# A helical minibinder on the flagellar chaperone FliS

The only tryptophan in this FliS, a flagellar secretion chaperone from Oceanospirillales, lay on a helix at the site covered by a 94-residue minibinder. All structures and changes in binding described here came from prediction, and none from measurement.

Target sequence: MYTKGAKEYSQVSLQTEVMSADPHKLILMLMEGALTRLAMAKAHIEQNDIEAKNVKLSKAADIISALQESLDHDKGGEISANLERLYDYMTRRIFQANVHNDIDIINEVMGLMLEVKAGWEGIRSDFEQLKSQGKVAEAKVGNGLSV

Starting binder: MRREFSLEEMFRRRRRAARRAKNPEAYSPANILAELARALNERMRQFGEAMGPAMSEEERLKLAYRVLILLDPENAEEYRRQFARDYAEFLRRQ

Predicted structure:
Amino acid sequence: MYTKGAKEYSQVSLQTEVMSADPHKLILMLMEGALTRLAMAKAHIEQNDIEAKNVKLSKAADIISALQESLDHDKGGEISANLERLYDYMTRRIFQANVHNDIDIINEVMGLMLEVKAGWEGIRSDFEQLKSQGKVAEAKVGNGLSV
Amino acid sequence: MRREFSLEEMFRRRRRAARRAKNPEAYSPANILAELARALNERMRQFGEAMGPAMSEEERLKLAYRVLILLDPENAEEYRRQFARDYAEFLRRQ
Repeated sequence: MYTKGAKEYSQVSLQTEVMSADPHKLILMLMEGALTRLAMAKAHIEQNDIEAKNVKLSKAADIISALQESLDHDKGGEISANLERLYDYMTRRIFQANVHNDIDIINEVMGLMLEVKAGWEGIRSDFEQLKSQGKVAEAKVGNGLSV
Repeated sequence: MRREFSLEEMFRRRRRAARRAKNPEAYSPANILAELARALNERMRQFGEAMGPAMSEEERLKLAYRVLILLDPENAEEYRRQFARDYAEFLRRQ
């Protein structure tokens, strides 16, 4: 009963949060999701749970690939190209961490992701200003419009 | 011509600058990461300014369901069904 009920609450809460999120928040949730899985992988290595570590590192890499695919190279120019190379580097390092059970590599990737996340968080106020000026699809975000 | 930012080139520039300053701590991993963070934060600020119209409603809907699948893969099949329904409705409104 408790396990099933708690799972249902968590699923509904996640769906509600994601479906109401603006694009900035959606990207932030991916960054946080990757960091969480990297941290779990470190704990699994410390506990000698290699199977669980493999799963968490794989999921973190999948999330980083999604961040890479979300880049708009037409609009982002040099910044998008540099982020793509950084995400490629992170993915390659995650593969090496997985092969060698190397916590130092995981810490390296987490550090890089934390810096990207800090930069993304730092533009939140600029994003909010664009929303208030109608330059972001705020009407689309108010898309509970069931038209 | 592509003039793209490179981590290797950035590390090379940092080593060159550190030698000019004659500061051994400039080669430490912590200093290299700090310079990387500054470069990323500066470029992320430029990224925010270069954003034209934000992500379209179509792109946001696709991203939202991808986020659900990535963060809660145990329910991925349900999310795919929900996406198919919502996306068909979005296309109908076009």

At the outset, the binder's second and third helices lay against target L83, L112, G119 and W120, while its fourth covered target V18, L26 and L30. Every substitution was made in the binder, and each mutant was compared with the parent sequence, meaning the best design up to that point.

## Helix 1 and the polar contacts

The first mutant, L to P at position 7, was predicted to be neutral. Neither residue kept in contact with FliS. Proline can disrupt a helix, and the binder did settle differently, but this site near the chain's start apparently tolerated it. The parent sequence was kept.

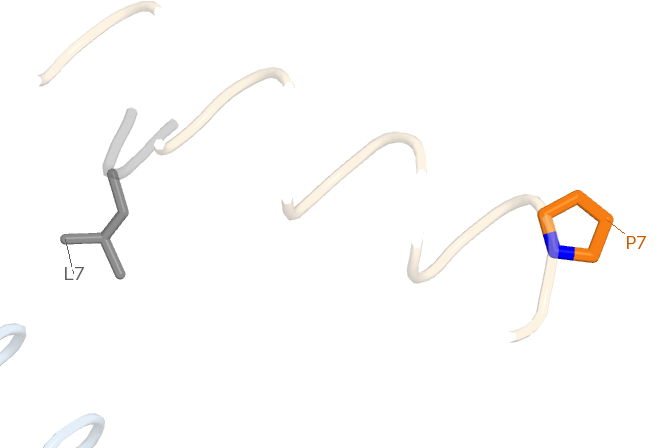
L to P at position 7, with the old binder laid onto the new pose and no target residue near enough to draw; close-ups show old side chains in gray, new ones in orange and target residues in blue. Only one of the repeated predictions is pictured each time, with dashes for its possible hydrogen bonds; the text goes by what most predictions agree on, which may be fewer bonds.

Predicted affinity fell with R to F at position 43, R to L at 60 and E to D at 78, and the mutant was discarded. F43 traded a salt bridge with target E78 for contact with target I79. L60 reached target A137 to A139 but could not donate arginine's hydrogen bond to the backbone of target A21. The shorter D78 lost the hydrogen bond to target Q11. The pose also moved, and any of these changes could have been responsible.

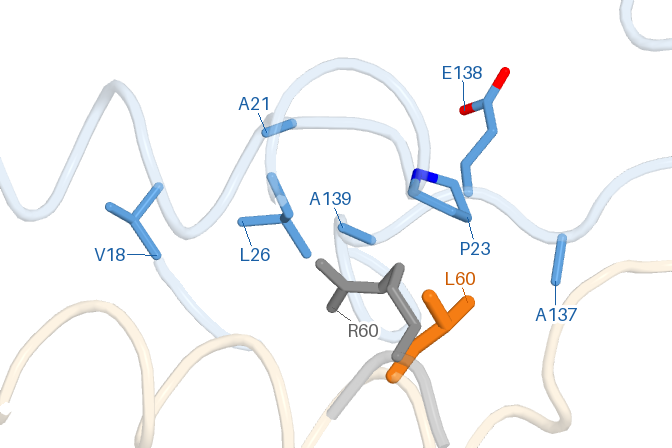
R to L at position 60, with target A21, P23, L26 and A137 to A139.

Y to A at position 79 was expected to reduce affinity. The tyrosine had rested against target Q15, beyond alanine's reach, and binder E78 lost its hydrogen bond to target Q11 as well. The ring may have both covered the target and steadied its neighbour. Y79 stayed.

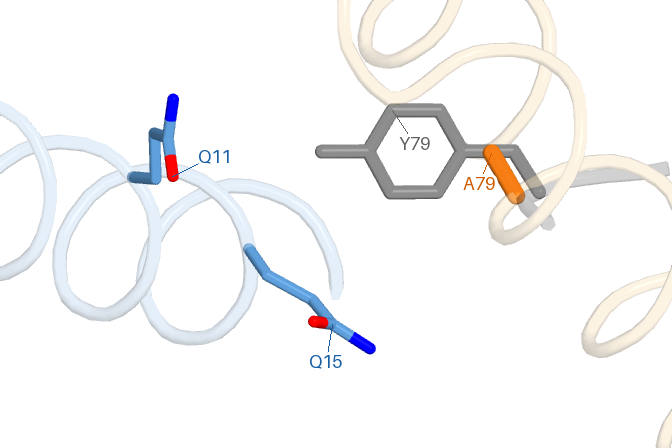
Y to A at position 79, beside target Q11 and Q15.

## Helix 3 and the binder's loops

Q to E at position 46 was predicted to be beneficial, and this mutant became the parent sequence. The glutamine had no lasting partner, whereas the glutamate lay against target I79, and the repositioned binder brought its F47 onto target L83. Isoleucine offers a carboxylate no polar partner, so the new pose seemed a likelier explanation than direct recognition of the charge.

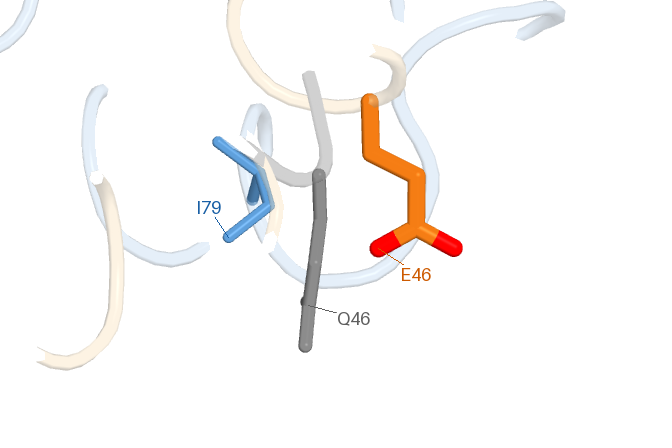
Q to E at position 46, next to target I79.

Predicted affinity rose with M to A at position 44, E to F at 49 and P to I at 53, and all were carried forward. A44 gave up methionine's close contact with target I123. However, positions 49 and 53, previously unengaged, now met the target: F49 against K75 and L130, and I53 against W120 and F127. The binder moved, and its R43 lost the salt bridge. Burial of more nonpolar surface probably outweighed the losses, although no substitution could be credited alone.

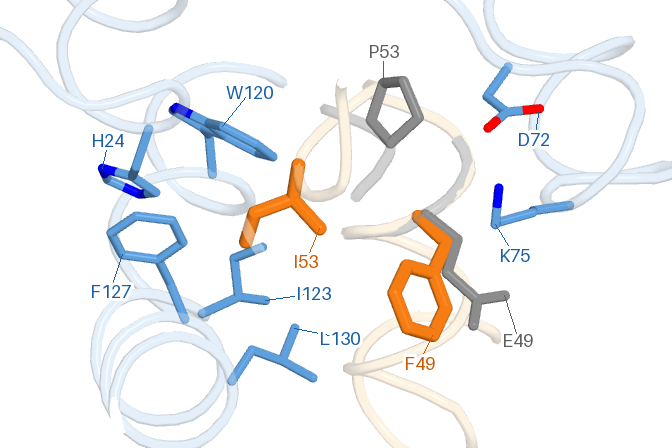
P to I at position 53 and E to F at 49, with target K75, W120, F127 and L130.

Shortening E to D at position 74 left predicted affinity essentially unchanged. The glutamate had formed a salt bridge with target K7, which the aspartate only grazed. Salt bridges exposed to water often contribute little, and this may have been such a case. E74 was retained.

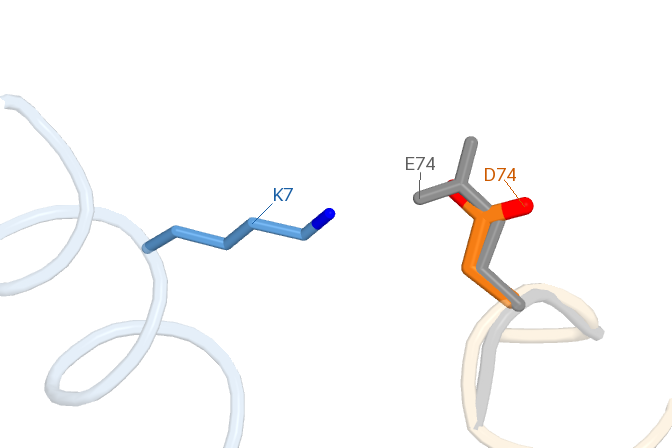
E to D at position 74, near target K7.

The reversion E to Q at position 46 was predicted to be neutral. By now either side chain merely brushed target I79. The earlier advantage of glutamate therefore seemed to depend on the surrounding sequence or pose, rather than on a standing need for negative charge. The parent sequence kept E46.

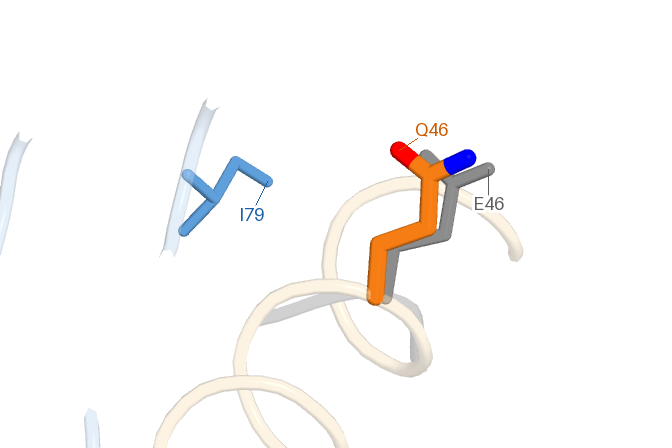
E to Q at position 46, beside target I79.

## The nonpolar faces of the helices

A to V at position 64, V to T at 67 and Q to R at 82 were together expected to have little effect on affinity, and were not adopted. V64 added target M19 to the existing contact with target L26. T67, similar in shape to valine, still met target V18 and L30, and R82 preserved the hydrogen bond to target Q15. Each replacement could apparently do its predecessor's job, though opposing effects might have cancelled.

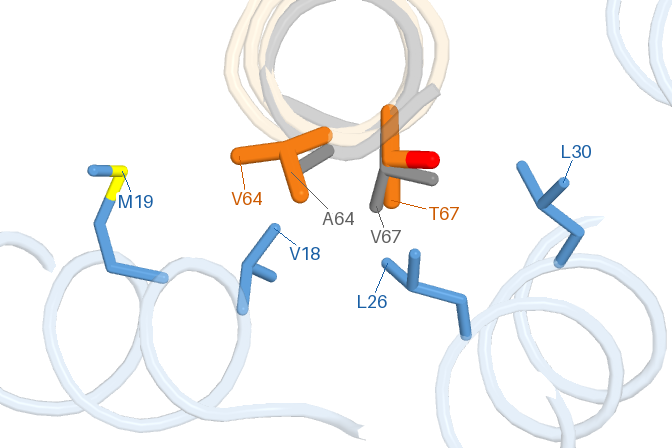
V to T at position 67 and A to V at 64, against target V18, M19, L26 and L30.

Combining I to M at position 32, F to Y at 47 and L to D at 68 was predicted to weaken binding greatly, and the mutant was rejected. M32 lost contact with target N82. Y47 gained a hydrogen bond to the backbone of target V116 but left target L83. D68 lost target L14 and placed a charge beside target V18. Stripping water from a carboxylate or hydroxyl in nonpolar surroundings is costly, which made positions 68 and 47 plausible causes, though neither was isolated.

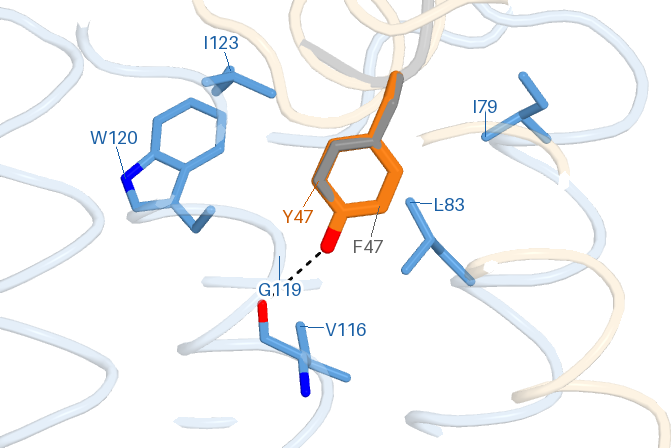
F to Y at position 47, among target L83, V116, G119 and W120.

The pair E to V at position 46 and I to T at 53 was predicted to be deleterious and was dropped. V46 made contact with target G76 and I79, and T53 still lay against target W120 and F127, but binder A50, M51 and M55 each lost contacts. Threonine may have been too small and polar for the aromatic patch, or valine, a poor helix former, may have disturbed helix 3.

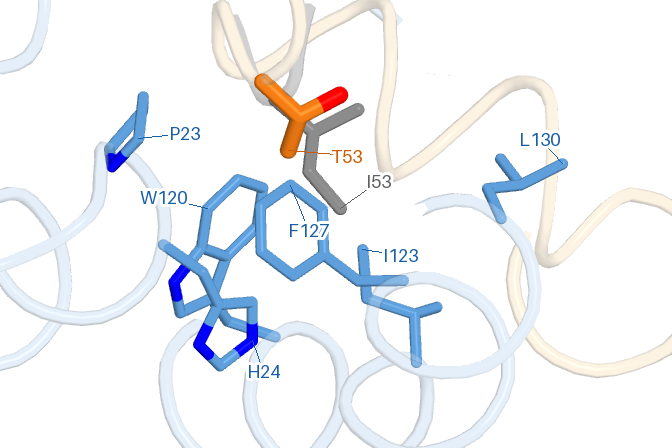
I to T at position 53, with target W120, I123, F127 and L130.

## Around target D126, A21 and E69

A to S at position 44 was expected to enhance affinity. Alanine had only skimmed target I123 and D126, whereas serine formed a hydrogen bond with D126. A hydroxyl supplies a donor for a carboxylate with little added bulk, and this probably accounted for the gain despite some lost packing elsewhere. S44 entered the parent sequence.

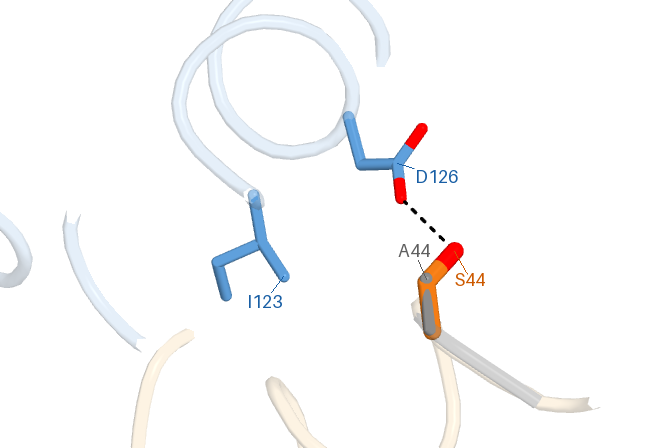
A to S at position 44, near target I123 and D126.

F to W at position 5, S to A at 44 and R to L at 60 lowered predicted affinity, so the parent sequence stood. Position 5 stayed clear of FliS. A44 gave up the bond to target D126, undoing the preceding gain, and L60 again lost the bond to the backbone of target A21. The reversion alone might have explained the decline, leaving the share of position 60 uncertain.

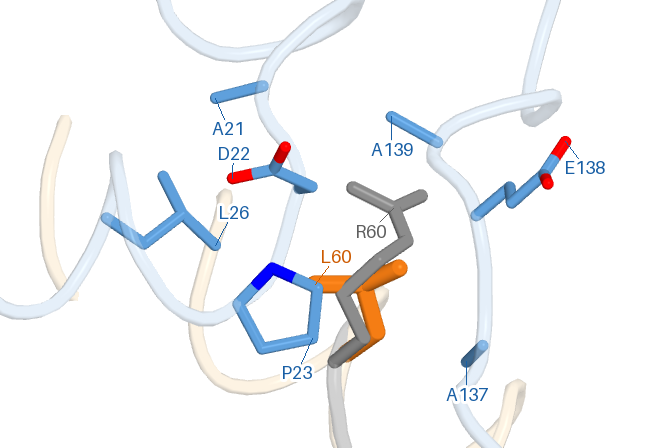
R to L at position 60, with target A21, P23, L26 and A137 to A139.

Predicted affinity fell steeply with F to E at position 47 and R to F at 66, and neither was kept. F47 had lain against target W120, whereas E47 found no stable partner. F66 still touched target A66 but lost the salt bridge to target E69. The binder moved, and its A50 lost a backbone hydrogen bond with target D72. Both substitutions mismatched the local chemistry, and their effects could not be separated.

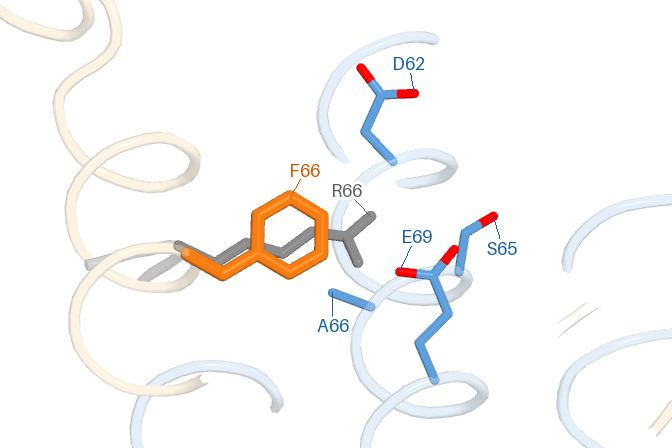
R to F at position 66, facing target D62, S65, A66 and E69.

## Helix 2 and the connecting loops

L to A at position 40 with I to M at 53 was predicted to strengthen binding, giving a new parent sequence. A40 still met target G119, while M53 kept target W120 and F127 and extended to L130. Binder F47 moved from target W120 onto G119 and I123. A small residue opposite glycine may have let the helices fit more closely, and flexible methionine suits aromatic surfaces, but either or both could have supplied the gain.

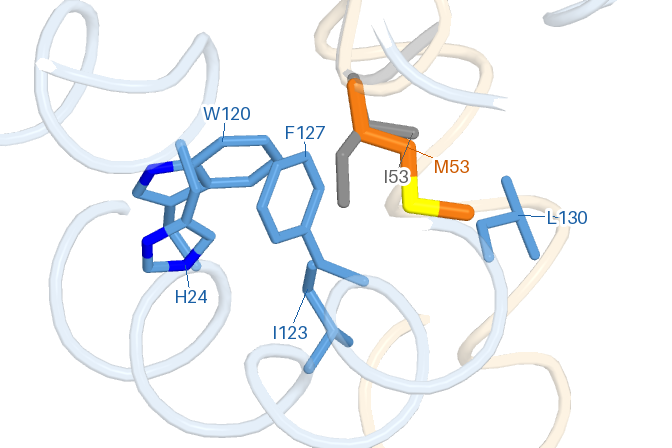
I to M at position 53, against target W120, I123, F127 and L130.

No clear change in affinity was predicted for P to M at position 29, L to I at 33 and E to D at 35, which were set aside. M29 added target L86 to its contact with Y89, and I33 added target L112 to E115, but the shorter D35 lost the hydrogen bond to target N82. The extra packing may simply have offset that loss.

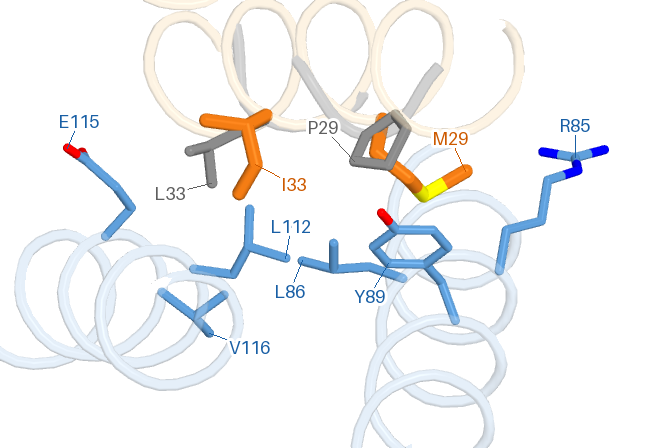
L to I at position 33 and P to M at 29, with target L86, Y89, L112 and E115.

E to L at position 74 was predicted to be neutral and was not adopted. Leucine abolished the salt bridge to target K7 and made no steady contact in its place. Together with the aspartate mutant, this suggested that the ion pair was dispensable.

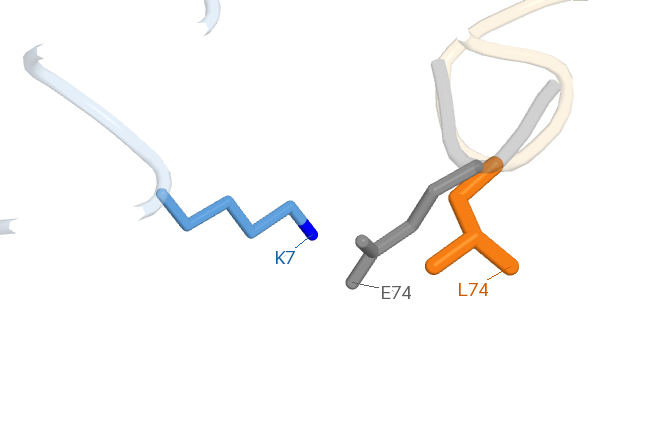
E to L at position 74, near target K7.

## The interface as a whole

The best design carried L to A at position 40, M to S at 44, Q to E at 46, E to F at 49 and P to M at 53. It was predicted to bind far better than the starting binder, and its interface was modelled with confidence.

Final binder: MRREFSLEEMFRRRRRAARRAKNPEAYSPANILAELARAANERSREFGFAMGMAMSEEERLKLAYRVLILLDPENAEEYRRQFARDYAEFLRRQ

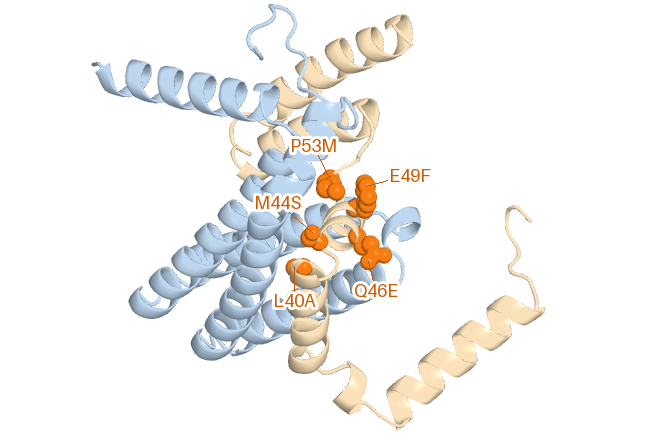
The final complex, with the target in pale blue, the binder in pale orange and side chains that differ from the start as orange spheres.

The predictions favored nonpolar coverage of target W120, I123, F127 and L130, with phenylalanine at binder positions 47 and 49 and methionine at 53, alongside a small residue at 40 opposite target G119. On helix 4, they favored keeping L68 against target L14 and V18. These preferences came from combined substitutions. Single mutants more directly supported a serine at 44, within reach of target D126, and tyrosine over alanine at 79.

Positions 7 and 74 appeared permissive, and the preference at 46 depended on context. Among the changes to avoid, each seen only in company with others, were leucine or phenylalanine in place of R60 and R66, whose partners were the target's A21 backbone and E69, and threonine at 53. The largest predicted losses came in mutants that put a hydroxyl or a charge at 47, one of which also put a charge at 68.